# Tuning a nanobody against ribosomal protein eS4

The target is small ribosomal subunit protein eS4 from Thermoprotei.

Target sequence: MVRRVKASLRHLRRSVAPPFWPIKRKEYTWTVKPSPGPHPLDNSIPLGIIVRDVLGYAQTMKEARRIISSGKIIVDGKPVKDYKFPVGLMDVIHVPAEDKYFRVIPDPARKLRLAEIKPDEAGLKIAQIRRKMTVSNGNLQFTLHDGRNILVKKDSDLYQKALSFKTYDALLITIPQQTLQTHIPLDKGTLAIVYEGRNVGFLGTIQSIQQVFKRARSLVELKSPEGEISRTILQYVLPVGTEKPLVTVKV

Starting nanobody, numbered sequentially along the chain: AVQLQASGGGFVQPGGSLRLSCAASGFTDDVFALNWFRQAPGKEREFVSEISWSVGLTYYADSVKGRFTISRDNSKNTVYLQMNSLRAEDTATYYCAKSPLFNGGRSGNYYWGQGTQVTVSS

Folding the sequences together gives this model.
Amino acid sequence: MVRRVKASLRHLRRSVAPPFWPIKRKEYTWTVKPSPGPHPLDNSIPLGIIVRDVLGYAQTMKEARRIISSGKIIVDGKPVKDYKFPVGLMDVIHVPAEDKYFRVIPDPARKLRLAEIKPDEAGLKIAQIRRKMTVSNGNLQFTLHDGRNILVKKDSDLYQKALSFKTYDALLITIPQQTLQTHIPLDKGTLAIVYEGRNVGFLGTIQSIQQVFKRARSLVELKSPEGEISRTILQYVLPVGTEKPLVTVKV
Amino acid sequence: AVQLQASGGGFVQPGGSLRLSCAASGFTDDVFALNWFRQAPGKEREFVSEISWSVGLTYYADSVKGRFTISRDNSKNTVYLQMNSLRAEDTATYYCAKSPLFNGGRSGNYYWGQGTQVTVSS
């Protein structure tokens, strides 16, 4: 007897949705289940929720779906027509009808929030290296926290410098082109922001890294411009610049 | 091959202004940075300023912040260094250099152009 498994759940119970989603308590039993995409469920917000509940351009999810399906919302320089699309850390949202740009940034209260940004930075994104590997013909591939891959060919002028890039370093790239612009190492003296854990939204200069066997769990000490100290683990730290952030990361 | 030609050097009195140019040719890449360095007699070459070609990110050495401005004109393949409020210690040979990536003031690998002399004296 073949057991019939219910078609994959198309909806997500509101009670199991990430608590930081800005959705009304008890209005409905169900909420948007994110599609597979660049960000995991627990570090993303579906685009439909952003359009309806964060930006307020729609009163209902049906209206939000209509806006999105017509291509009126651009994410990382590309129109996105899927209202379930998972939007996450450092993504850029462009609403052409309003001539407004937003970046998804760390927030101490909401984990993730949208910050309005100027058009001159809207074509730029900081993303963290999660994997480095050698691929065909000795080329280097870097997988970033948003799932995109950056290829550096062995015959490129960048190759020797790219050999030095490490997991958890950040890259500044263009969007939608994803052309590498600069490398921001996770090292002492680097300006960084905490995007996970107790200290989400803390912006400071890395003072020390106490490395342990599992490098991702290494203790990182940050110092804010005001002199405040925060301690967190390495995997929660996003490099964003040296003297100032290269893009908006805090409001 | 990339060729970098710095020009616009000369003699200027303290407090004066000067604009250097770096004409670049032989570009095969759309992404790189152009830099200004300077070297006074008996001293090591020191970083002055950097601009990313495609997106216009800038970085300045502390000694020149607020007095020098780096800019680019993509249609002329030229980078400029506007030097204001010049001082005797700005006297040096100024070099234009290319790096394959914007370094943000960090050390990098450079292709060097010819220098141009700047002399600031009464």

All structures and effects here are computed rather than measured, with each effect drawn from a comparison of predicted interfaces.

## CDR1 beside target Leu180

The first mutant changes nanobody valine 31 to asparagine, and it outperforms the starting design in silico. Val31 rests against target Thr179 and Gln181. Asn31 keeps the Thr179 contact and forms a hydrogen bond to the backbone of target Leu180, so an amide probably suits this accessible stretch of main chain better than a hydrocarbon does. Nanobody Asp29 also no longer sits near the like charge of target Asp157. This mutant becomes the parent sequence, on which further changes are made and against which they are judged.

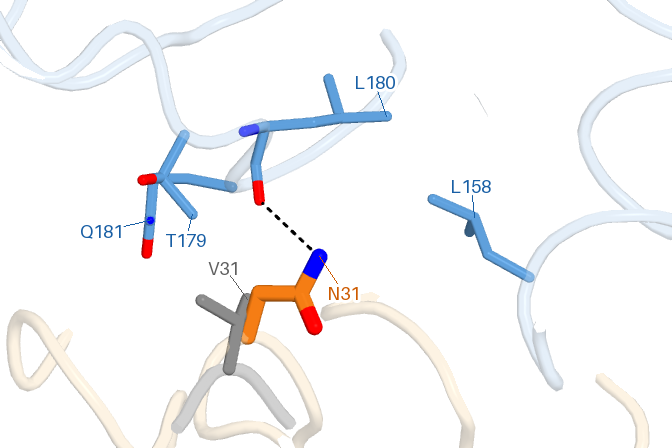
Valine 31 to asparagine beside target Thr179, Leu180 and Gln181, with the old side chain gray, the new one orange and target residues blue. The close-ups each come from a single predicted structure, whose polar contacts are dashed; the text counts only contacts that most of the models share.

## CDR3 around target Lys161

Changing asparagine 103 to leucine together with arginine 106 to aspartate is predicted to be deleterious. Leu103 replaces a hydrogen bond to target Lys161 with a packing contact. Position 106 leaves target Pro185 to form a salt bridge with the same lysine, which also gains a hydrogen bond from the backbone of nanobody Ser107. These gains apparently do not repay the losses, though the two changes cannot be judged separately. The parent sequence stays as it is.

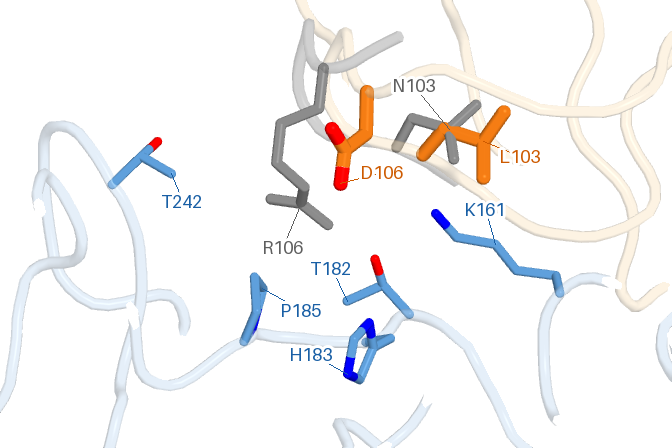
Asparagine 103 to leucine and arginine 106 to aspartate, with target Lys161, His183 and Pro185.

The next mutant combines leucine 101 to isoleucine, asparagine 103 to tryptophan and serine 107 to threonine, and it is predicted to be beneficial. Ile101 gives up target Lys161 but keeps Leu158, Leu180, Gln181 and Thr182. Where Asn103 offers a hydrogen bond to Lys161, Trp103 spreads across target Leu158, Lys161 and Phe165, and the backbone of Thr107 now bonds to the lysine.

Nearby, nanobody Pro100 gains contact with target Leu158, Arg106 bonds to target His183, and Asn109 bonds to the backbone of target Asp157, while Asn31 loses Thr179. An indole covering a largely nonpolar patch is an attractive explanation, but no mutant isolates it. All three changes enter the parent sequence.

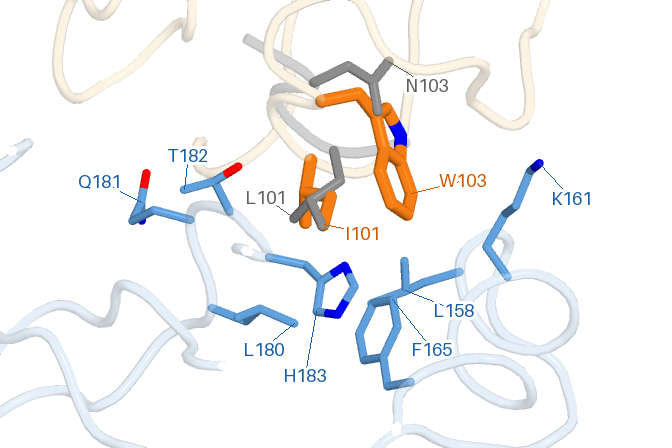
Leucine 101 to isoleucine and asparagine 103 to tryptophan, among target Leu158, Lys161, Phe165 and Thr182.

## The target's Gln181 strand and Leu158 helix

With serine 54 to alanine, phenylalanine 102 to tyrosine and arginine 106 to tyrosine, the nanobody underperforms badly in silico. In the parent sequence, all three positions engage one target strand. Ser54 hydrogen-bonds to Gln181, the Phe102 backbone bonds to Gln181 and Thr182, and Arg106 bonds to both the side chain and backbone of His183. The mutant cannot be placed reliably on the target, so its contacts are unknown. Removing the serine hydroxyl and the arginine guanidinium may be more than this polar network tolerates.

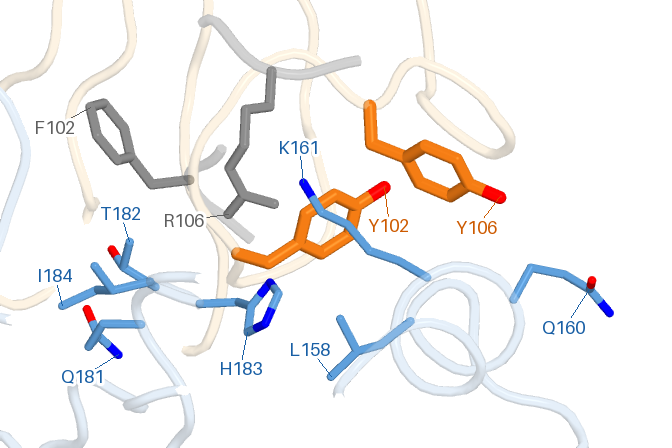
Phenylalanine 102 to tyrosine and arginine 106 to tyrosine, near target Gln181, Thr182 and His183.

Proline 100 to phenylalanine, paired with isoleucine 101 to tyrosine, is predicted to be strongly deleterious. Pro100 lies against target Asp157 and Leu158, and Ile101 fits between Leu158 and the segment from Leu180 to Thr182. Aromatic rings could well crowd this junction of helix and strand, but without a dependable model of the mutant complex, that remains a guess.

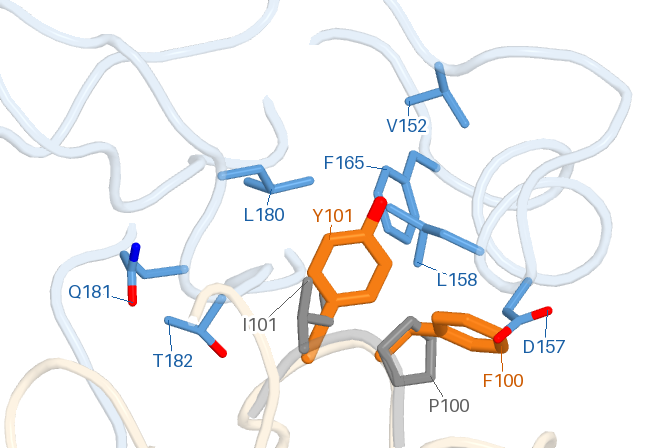
Proline 100 to phenylalanine and isoleucine 101 to tyrosine, laid onto the parent sequence's pose beside target Asp157, Leu158, Leu180 and Thr182.

A mutant carrying tyrosine 59 to arginine and proline 100 to threonine underperforms by a wide margin in silico. Tyr59, in CDR2, only grazes target Thr242 and Glu243, while Pro100 sits against Asp157 and Leu158. An arginine near a glutamate looks reasonable, yet no trustworthy arrangement of the two proteins emerges. The contacts do not reveal which change is responsible, and the parent sequence is retained.

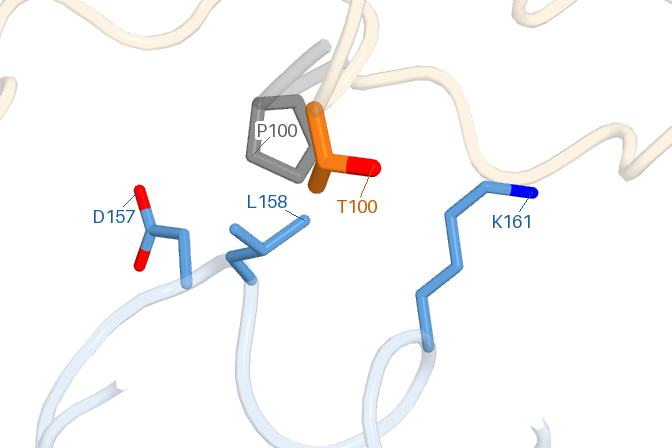
Proline 100 to threonine, with target Asp157, Leu158 and Lys161.

## CDR3 at target Asp157 and His183

On its own, asparagine 109 to arginine is predicted to be highly deleterious. Asn109 hydrogen-bonds to the backbone of target Asp157, whereas Arg109 forms a salt bridge with its side chain. Nanobody Tyr111 also gains a bond to Asp157, and Asn31 regains target Thr179. These seemingly favorable contacts do not explain the result, which is a useful warning against judging a mutant by a new salt bridge.

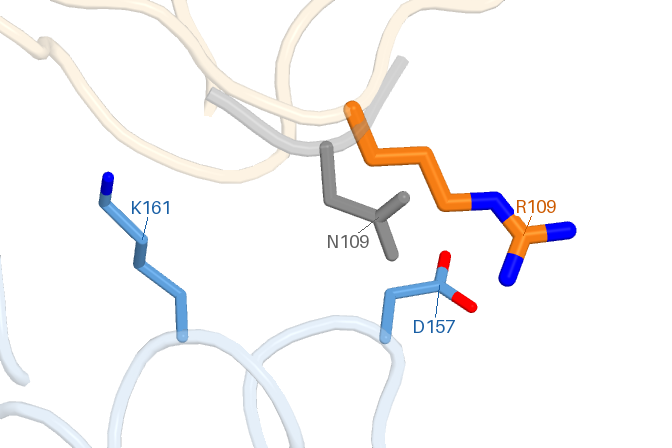
Asparagine 109 to arginine, beside target Asp157 and Lys161.

Changing only arginine 106 to leucine makes the design underperform sharply in silico. Leu106 still leans on target Pro185, but it cannot reproduce the arginine's hydrogen bonds to the side chain and backbone of His183. Because this is a single change, it suggests that the polar tip of Arg106 matters and that nonpolar contact with the proline is insufficient. Neither of these single changes is kept.

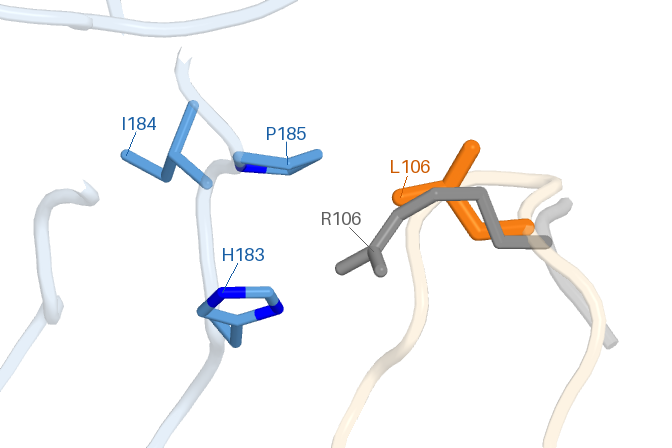
Arginine 106 to leucine, with target His183, Ile184 and Pro185.

## The loops surrounding target Gln181

Leucine 57 to phenylalanine with phenylalanine 102 to methionine is predicted to be very deleterious. Phe57 makes fuller contact with target Leu172 and Leu246, which Leu57 only brushes. Met102 preserves the backbone hydrogen bonds to the target strand but loses the ring's packing against Thr182.

The neighbors rearrange too. Nanobody Ser54 and Val55 lose their contacts with target Gln181, and Asn31 trades its Leu180 bond for contact with Thr179, while Ser52 and Tyr59 gain bonds to target Gln181 and Thr242, respectively. The pattern suggests a shift in how the nanobody sits, which either change could cause.

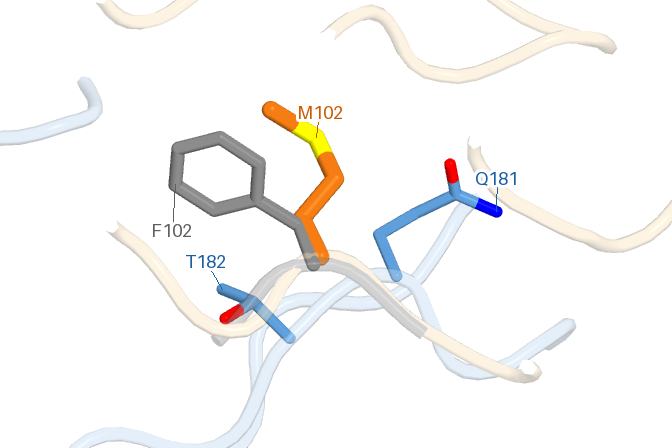
Phenylalanine 102 to methionine, beside target Gln181 and Thr182.

When asparagine 31 to serine is combined with valine 55 to serine, the mutant greatly underperforms the parent sequence in silico. Ser31 only skims the target and loses the bond to the Leu180 backbone, perhaps because it is too short. Ser55 hydrogen-bonds to target Gln181, as Ser52 now does, but the valine's packing against Leu124 and Gln181 is gone. In CDR3, Arg106 loses its bond to the target's His183 side chain and Thr107 its bond to Lys161, so the cost may be spread across the interface.

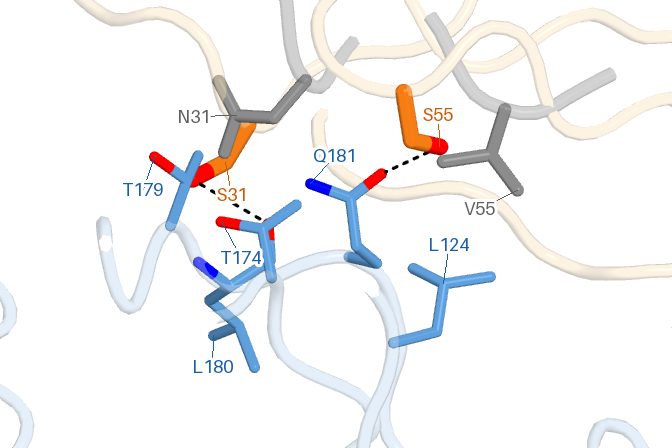
Asparagine 31 to serine and valine 55 to serine, with target Leu124, Thr179, Leu180 and Gln181.

Together, proline 100 to valine, isoleucine 101 to leucine and glycine 104 to arginine are predicted to be severely deleterious. Pro100 and Ile101 both contact target Leu158, Gly104 has no consistent partner, and the mutant's placement is too uncertain to interpret. Leucine is accommodated at 101 in the starting design, which casts some suspicion on the other changes. Replacing a proline and a glycine could alter the loop's shape, but that is not tested separately.

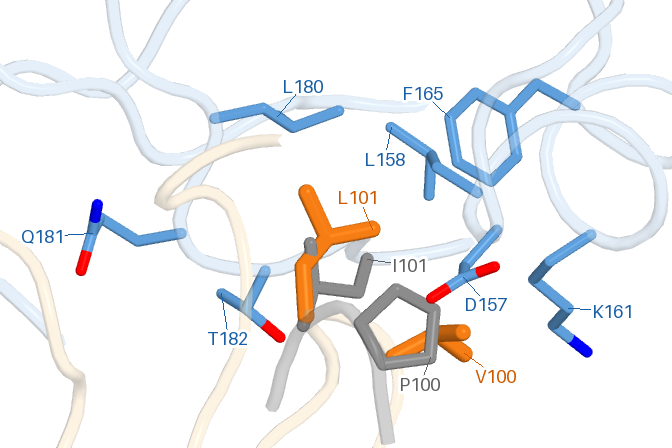
Proline 100 to valine and isoleucine 101 to leucine, near target Asp157, Leu158, Leu180 and Thr182.

The combination of asparagine 31 to threonine, valine 55 to leucine and arginine 106 to lysine underperforms heavily in silico. The original residues reach the target at the Leu180 backbone, at Leu124 and Gln181, and at His183 and Pro185, respectively. No reliable complex is obtained for the mutant. Each change is conservative, so exact length and hydrogen-bonding geometry may matter at one or more of these sites. The parent sequence takes none of the changes in this group.

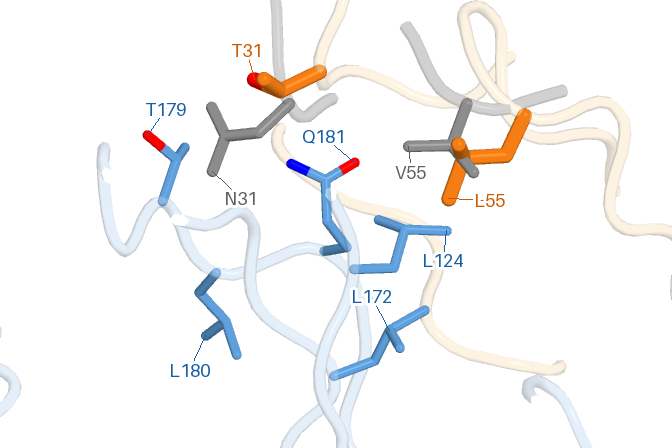
Asparagine 31 to threonine and valine 55 to leucine, with target Leu124, Leu172, Leu180 and Gln181.

## CDR3 from target Leu158 to Pro185

Proline 100 to glutamate, together with asparagine 109 to aspartate, is predicted to be beneficial. Glu100 lies against target Asp157 and Leu158, as the proline does. Asp109 loses the bond to the Asp157 backbone and makes only glancing contact with target Lys161, while Ile101 loses Leu180 and Gln181. The contacts do not account for the gain. Added negative charge might suit the surroundings of Lys161, although the acidic Asp157 is also close. Both changes join the parent sequence.

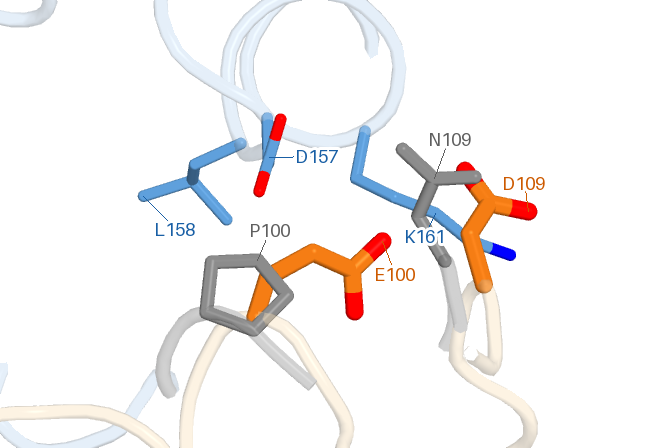
Proline 100 to glutamate and asparagine 109 to aspartate, beside target Asp157, Leu158 and Lys161.

In this background, arginine 106 to methionine underperforms drastically in silico. Arg106 hydrogen-bonds to target His183 and lies along both His183 and Pro185, whereas the mutant has no credible docked position. Methionine is long and flexible but lacks the charge and hydrogen-bond donors, which fits the inference drawn from leucine at this site. The arginine stays.

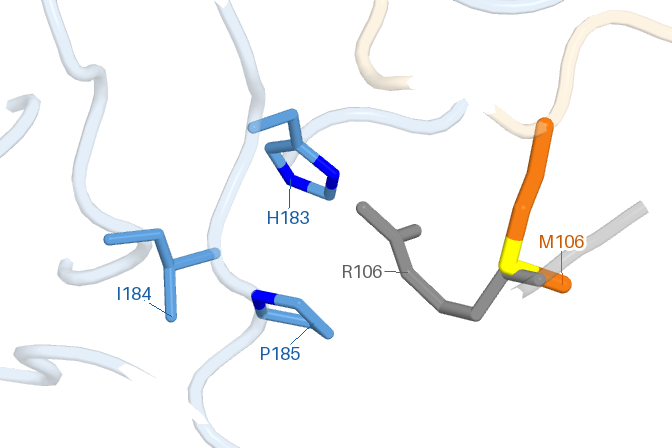
Arginine 106 to methionine, laid onto the parent sequence's pose with target His183, Ile184 and Pro185.

## The whole interface

The best design carries valine 31 to asparagine, proline 100 to glutamate, leucine 101 to isoleucine, asparagine 103 to tryptophan, serine 107 to threonine and asparagine 109 to aspartate. It far outperforms the starting nanobody in silico, and its interface is predicted with confidence.

Final sequence: AVQLQASGGGFVQPGGSLRLSCAASGFTDDNFALNWFRQAPGKEREFVSEISWSVGLTYYADSVKGRFTISRDNSKNTVYLQMNSLRAEDTATYYCAKSEIFWGGRTGDYYWGQGTQVTVSS

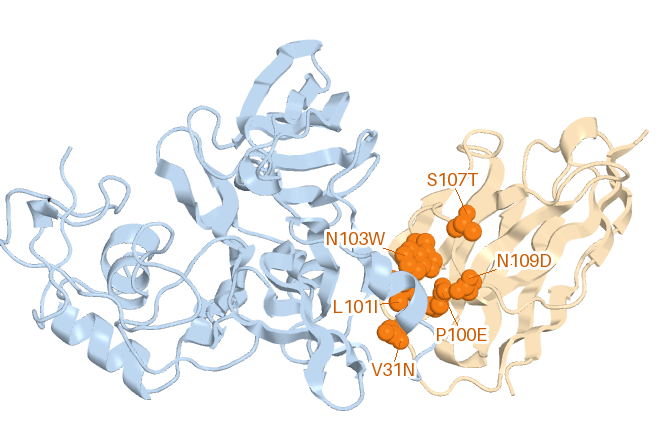
The final complex, with the target pale blue, the nanobody pale orange and side chains that differ from the start as orange spheres.

The predictions favor a binder that hydrogen-bonds along the target from Leu180 to His183, using an amide at 31, a hydroxyl at 54, the backbone of Phe102 and a guanidinium at 106. Arg106 has the firmest support, since every mutant replacing it underperforms, including those with no other change.

Beside that strand, they favor nonpolar cover: Ile101 on target Leu158 and Thr182, Trp103 across Leu158, Lys161 and Phe165, Val55 on Leu124, and Leu57 on Leu172. Acidic residues at 100 and 109 are favored as a pair, and nanobody Lys98 and Lys65 form modelled salt bridges with target Asp157 and Glu243, respectively. Most of these preferences rest on combined changes or on contacts alone.

The predictions disfavor arginine at 109, paired aromatics at 100 and 101, and paired serines at 31 and 55. More broadly, they argue against giving up established backbone bonds and close packing for a new salt bridge or hydrogen bond.